Interviewer: The target is an anti-sigma factor antagonist, with this sequence: MPQGPPPAAAIAARADGHLKVAVSGEIDILSAPQLRVTLEEAFSDGCRVVEVDFSGVEFCDCYGLGVLLEARRRAADQGTVLRLVSVTSPLVQRLLHHRYSGGPARPAPRSEQPKDSLILSSLI

The starting design is a 65-residue minibinder: MMEVARLLKEIAKAASKVEDEEDLDKAYKIEDYAINKLVYMGLSIEEMLKVLEKALKEVEKILNQ

A model of the two together, with the target as the first chain:
Amino acid sequence: MPQGPPPAAAIAARADGHLKVAVSGEIDILSAPQLRVTLEEAFSDGCRVVEVDFSGVEFCDCYGLGVLLEARRRAADQGTVLRLVSVTSPLVQRLLHHRYSGGPARPAPRSEQPKDSLILSSLI
Amino acid sequence: MMEVARLLKEIAKAASKVEDEEDLDKAYKIEDYAINKLVYMGLSIEEMLKVLEKALKEVEKILNQ
Repeated sequence: MPQGPPPAAAIAARADGHLKVAVSGEIDILSAPQLRVTLEEAFSDGCRVVEVDFSGVEFCDCYGLGVLLEARRRAADQGTVLRLVSVTSPLVQRLLHHRYSGGPARPAPRSEQPKDSLILSSLI
Repeated sequence: MMEVARLLKEIAKAASKVEDEEDLDKAYKIEDYAINKLVYMGLSIEEMLKVLEKALKEVEKILNQ
């Protein structure tokens, strides 16, 4: 049983090849390690779909983004569908749009946009 | 480490307020660069604070230009 503050991330449901991770509060250098551990547990479970529920997330910084990008890479490597759902915070929507979902033009290979066949990602 | 976390949060909040998309990308790059230094360079707490204070000033310049 947790004895300290509630975790920022937890597996909230598991059924039928789907696993839901609930995330809450702020995702930053203090809390993102818990998110990383939780996502690693989710991927080790072998579910076909992992959903990360952002309905409780008010804030996420680039440190937290890094954890999400690692998770996206892990999901792709093992053939798991990773979804980020219920992103209601405008600030989080903006971060994810620019740094998680967006894909700048390929002719501009910068450090945050990998040069080769890298994806959308991660970079702006 | 509490002060490090607080400064990182201030940097991220400042970056998220930048309205212009190109300037926002610059601000996010500054934040990401600072985080990479903290994670990979074996810095003392004092050195981390210096990195973060500089990063905050740079993001604030973008925000307030």

Where does it sit?

Designer: Its first helix lies against target loops around Ile29 and Phe59. Its second meets the target's helical residues Cys62, Tyr63, Arg94, His98 and Arg99. All structures and binding outcomes here are computed, not measured.

Interviewer: What is your best estimate of how the binder replacement K29S affects binding?

Designer: It strengthens it, by this estimate, and the mutant becomes the working design. Lysine and serine both only graze target Arg99, but binder Asp25 gains a salt bridge to it. Removing a nearby positive charge may favor that pairing.

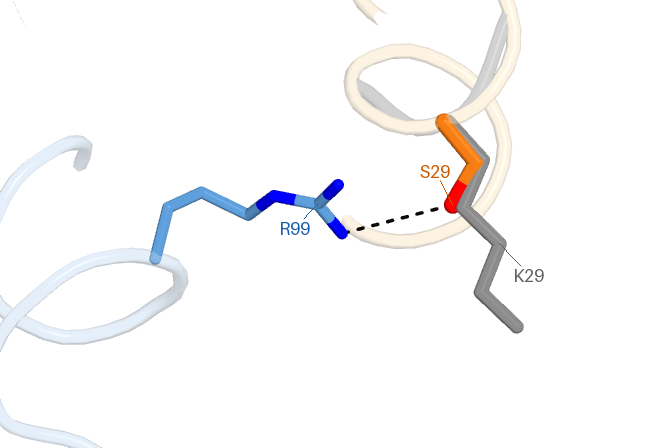
K29S beside target Arg99, with the old side chain gray, the new one orange and the target blue. Each close-up shows one of several predicted models, with close polar atoms joined by dashes; the discussion ignores those that don't recur across predictions.

Interviewer: What do you expect from I35A?

Designer: Likely improved binding, so it carries forward. Alanine in the second helix still rests on target Cys62 and Tyr63. The pose shifts, and binder Asp32 and Asn36 reach Cys62, although Glu21 leaves target His98. A smaller side chain may let the helix settle closer.

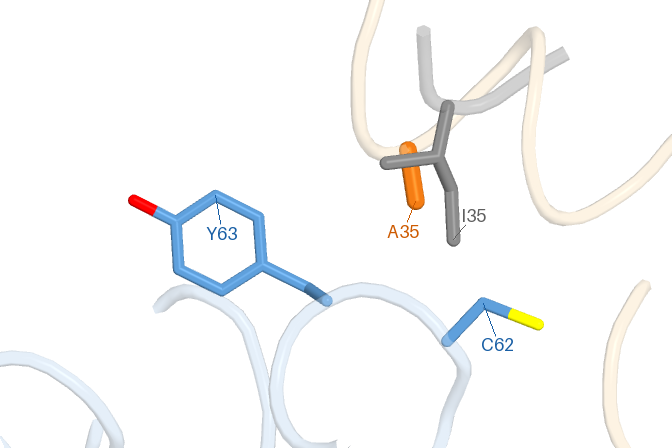
I35A with target Cys62 and Tyr63.

Interviewer: Can V39R be regarded as beneficial?

Designer: Yes, the predicted benefit is large, and it joins the working design. Valine touches target Ile29; arginine, in a shifted pose, lies against target Tyr63 and hydrogen bonds to its backbone. That apparently outweighs sitting near the target's positive Arg36.

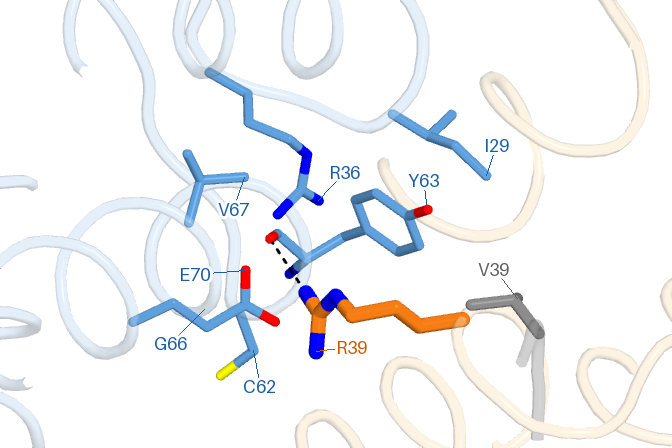
V39R with target Ile29, Arg36 and Tyr63.

Interviewer: True or false: R39F would cost some binding.

Designer: True, a great deal by prediction, so arginine stays. Phenylalanine returns to target Ile29, much like valine, and loses the Tyr63 hydrogen bond. Hydrophobic bulk seems a poor substitute for that polar contact.

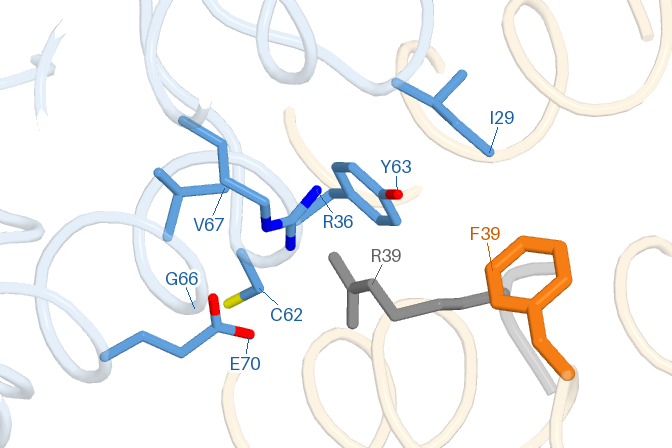
R39F with target Ile29, Arg36 and Tyr63.

Interviewer: Does E19D strengthen the binder's hold?

Designer: No, predicted binding stays roughly level, and Glu19 remains. Either acid in this binder loop only brushes target Arg94. The pose shifts and adds contacts near the target's C-terminus, without evident benefit.

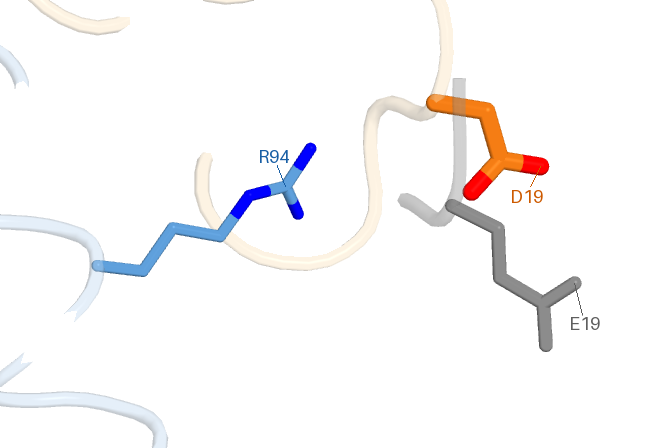
E19D near target Arg94.

Interviewer: E31F: keep or toss?

Designer: Toss; modelled binding worsens sharply. Glutamate hydrogen bonds to the backbone of target Cys62, despite the like charge of neighboring Asp61. Phenylalanine touches both but cannot make that bond, and binder Arg39 loses its own as the pose shifts. The ring may be too bulky here.

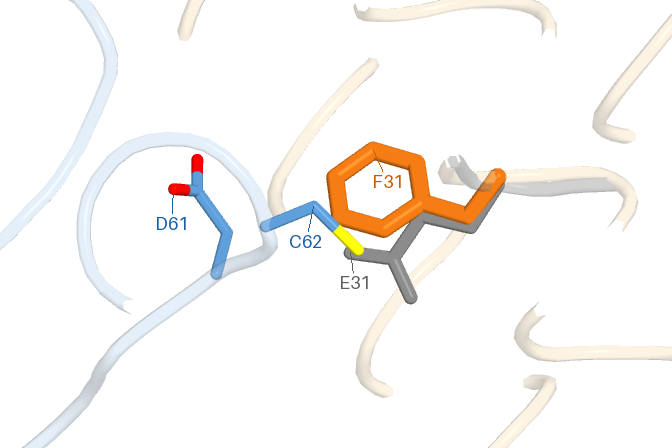
E31F with target Asp61 and Cys62.

Interviewer: Would you estimate that L8I strengthens, weakens or preserves binding?

Designer: It weakens it greatly, by this estimate, so Leu8 stays. Leucine in the first helix nestles against target Ile29 and Tyr63. The mutant cannot be placed reliably, so there are no new contacts to interpret. Isoleucine's branch near the backbone might spoil the fit.

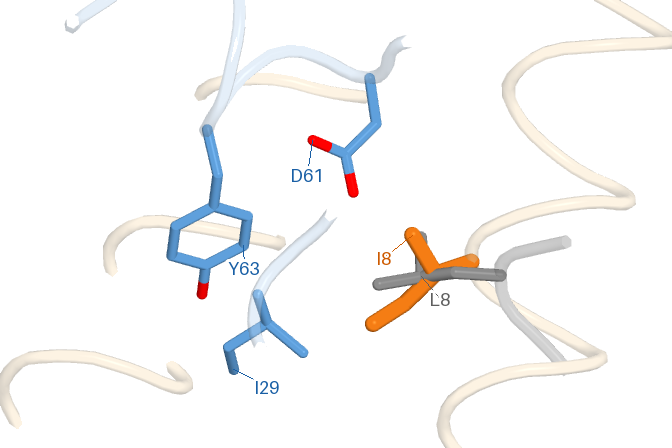
L8I with target Ile29, Asp61 and Tyr63.

Interviewer: What is the expected outcome of R39K against the working design?

Designer: Likely impaired binding, so it is dropped. Lysine keeps the charge and the contact with target Tyr63, and even adds a salt bridge to target Glu70. It lacks the backbone hydrogen bond, which suggests that arginine offers more than charge.

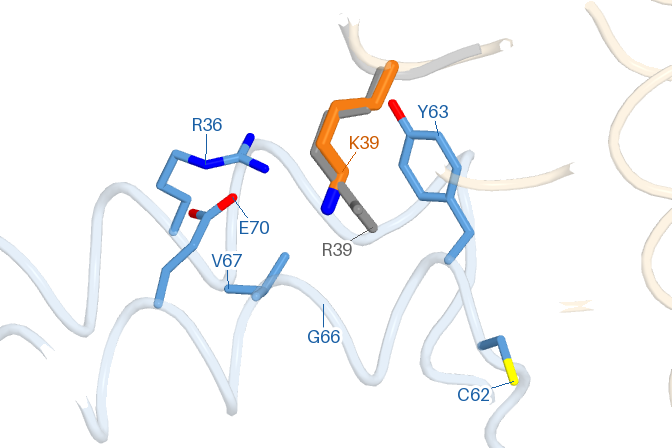
R39K with target Arg36, Tyr63 and Glu70.

Interviewer: Is L38W beneficial for engaging the target?

Designer: No, it is predicted to be highly detrimental, and Leu38 remains. Leucine leans on target Tyr63, whereas tryptophan only skims target Ile29. Binder Ala35 also loses target Cys62 as the pose moves, perhaps because the large ring cannot fit leucine's space.

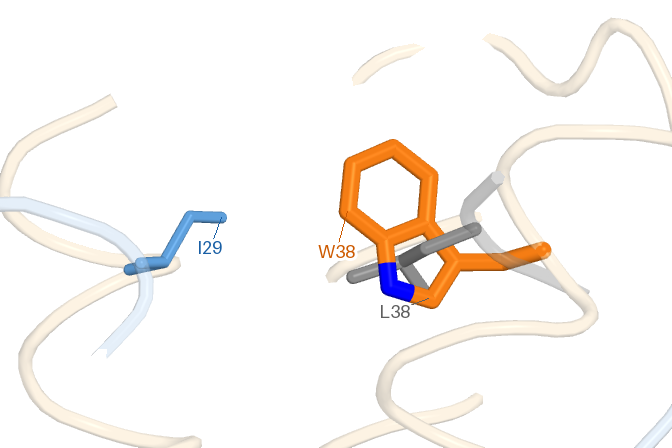
L38W near target Ile29.

Interviewer: True or false: R39P would give up some binding.

Designer: True, the model predicts a loss, so Arg39 stays. Proline makes no lasting target contact, forfeiting Tyr63, and the shifted binder loses the contact between its Lys9 and target Phe59. Proline may also distort the helix. The contacts don't explain why it costs less than phenylalanine.

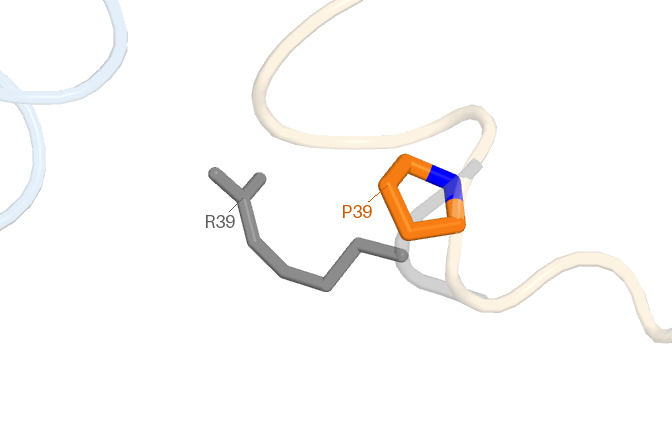
R39P, with no target residue close enough to be drawn.

Interviewer: Does S16D tighten the hold on the target?

Designer: No, computed binding gets much weaker, so it is set aside. Aspartate keeps serine's backbone hydrogen bond to target Arg94, adds a salt bridge there and touches target Leu91. But the pose shifts, and binder Asp32 and Ala35 come off target Cys62. The local gains may come at the second helix's expense.

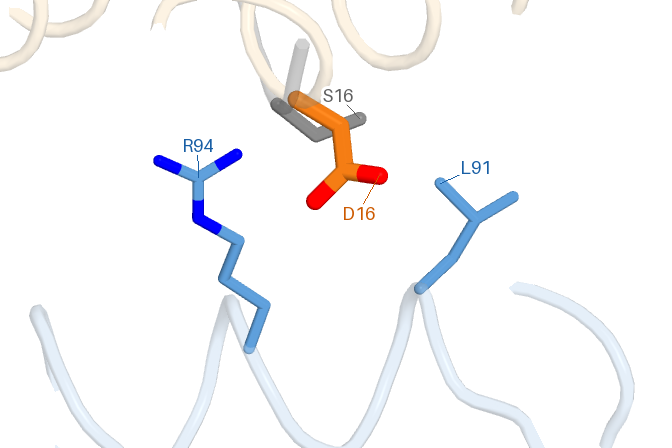
S16D with target Leu91 and Arg94.

Interviewer: Keep or toss Y40L?

Designer: Toss; predicted binding worsens. Neither tyrosine nor leucine at this second-helix position touches the target consistently, so the contacts leave the loss unexplained.

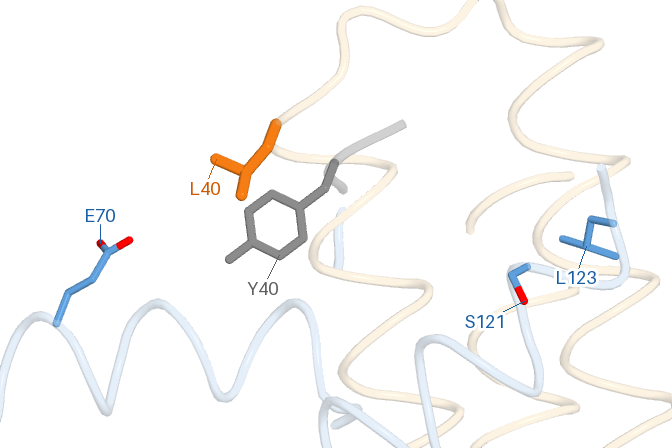
Y40L with target Glu70, Ser121 and Leu123.

Interviewer: What is your estimate for A5I, A12M and E31A together?

Designer: Binding weakens, by this estimate, and none is kept. Binder Ile5 extends from target Leu30 to Asp28 and Ile29, and binder Met12 adds target Leu95 to Phe59 and Asp61. But binder Ala31 lacks the hydrogen bond to target Cys62, and in the shifted pose binder Asp32 loses its salt bridge to target Arg99. No single replacement can be blamed.

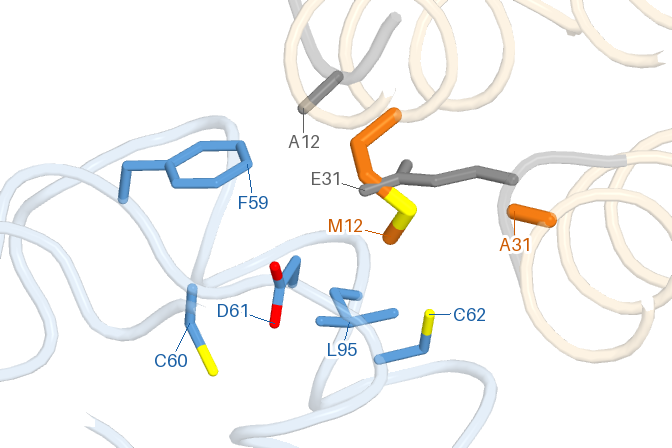
A12M and E31A with target Phe59, Asp61, Cys62 and Leu95.

Interviewer: How do you expect A12T, K13L and S16A together to compare with the working design?

Designer: Binding is likely improved, and all three carry forward. In the first helix, Thr12 still meets target Phe59 and Asp61, and Ala16 retains the backbone hydrogen bond to target Arg94. Where Lys13 has no stable contact, leucine reaches target Phe59 and Leu91. That hydrophobic packing may help, but no mutant isolates it.

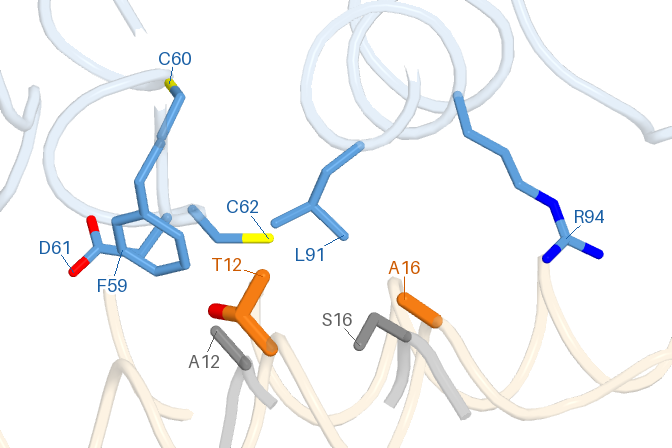
A12T and S16A with target Phe59, Asp61, Leu91 and Arg94.

Interviewer: Can E31Y be considered beneficial?

Designer: No, it is strongly detrimental in the prediction, so Glu31 stays. Tyrosine keeps the hydrogen bond to target Cys62 and presses on Asp61, yet binder Thr12, Leu13 and Glu21 lose contacts with target Asp61, Phe59 and Arg94, respectively. Taken with E31F, this suggests that an aromatic ring fits poorly, with or without the bond.

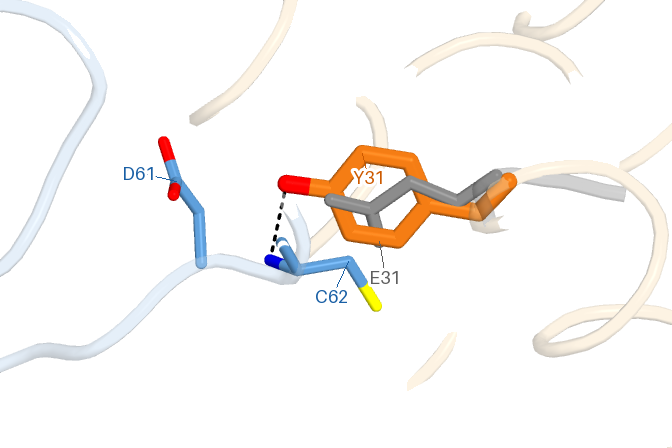
E31Y with target Asp61 and Cys62.

Interviewer: True or false: A35S would cost some binding.

Designer: False; predicted binding is about the same, and the working design keeps alanine. Serine also sits against target Cys62 and Tyr63, adding a hydrogen bond to the Tyr63 backbone without clear gain. Small size seems to matter most here.

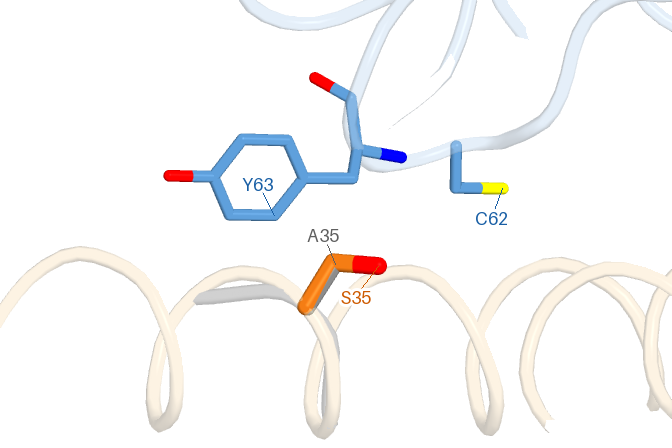
A35S with target Cys62 and Tyr63.

Interviewer: Which design comes out best overall?

Designer: The one carrying A12T, K13L, S16A, K29S, I35A and V39R. It is predicted to bind far better than the start, with a confidently modelled interface. Its sequence is: MMEVARLLKEITLAAAKVEDEEDLDKAYSIEDYAANKLRYMGLSIEEMLKVLEKALKEVEKILNQ

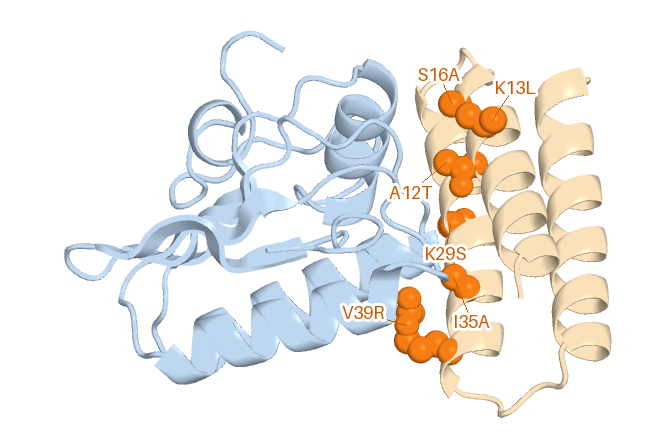
The whole final complex, with the target pale blue, the binder pale orange and side chains that differ from the start as orange spheres.

Interviewer: What does this target want from a binder?

Designer: On the binder's first helix, the predictions favor Leu8 against target Ile29 and, as a group, Thr12, Leu13 and Ala16 along target Phe59, Leu91 and Arg94. On the second, they favor Glu31 bonding to the backbone of target Cys62, a small residue at 35, and Leu38 and Arg39 against target Tyr63, with arginine reaching its backbone. They also prefer serine to lysine at 29, near where binder Asp25 and Asp32 pair with target Arg99.

They disfavor aromatic rings at binder positions 31, 38 and 39, valine, lysine or proline at 39, isoleucine at 8, aspartate at 16 and leucine at 40. An added salt bridge brings no predicted gain in the mutants that give up contacts with target Cys62 or Tyr63.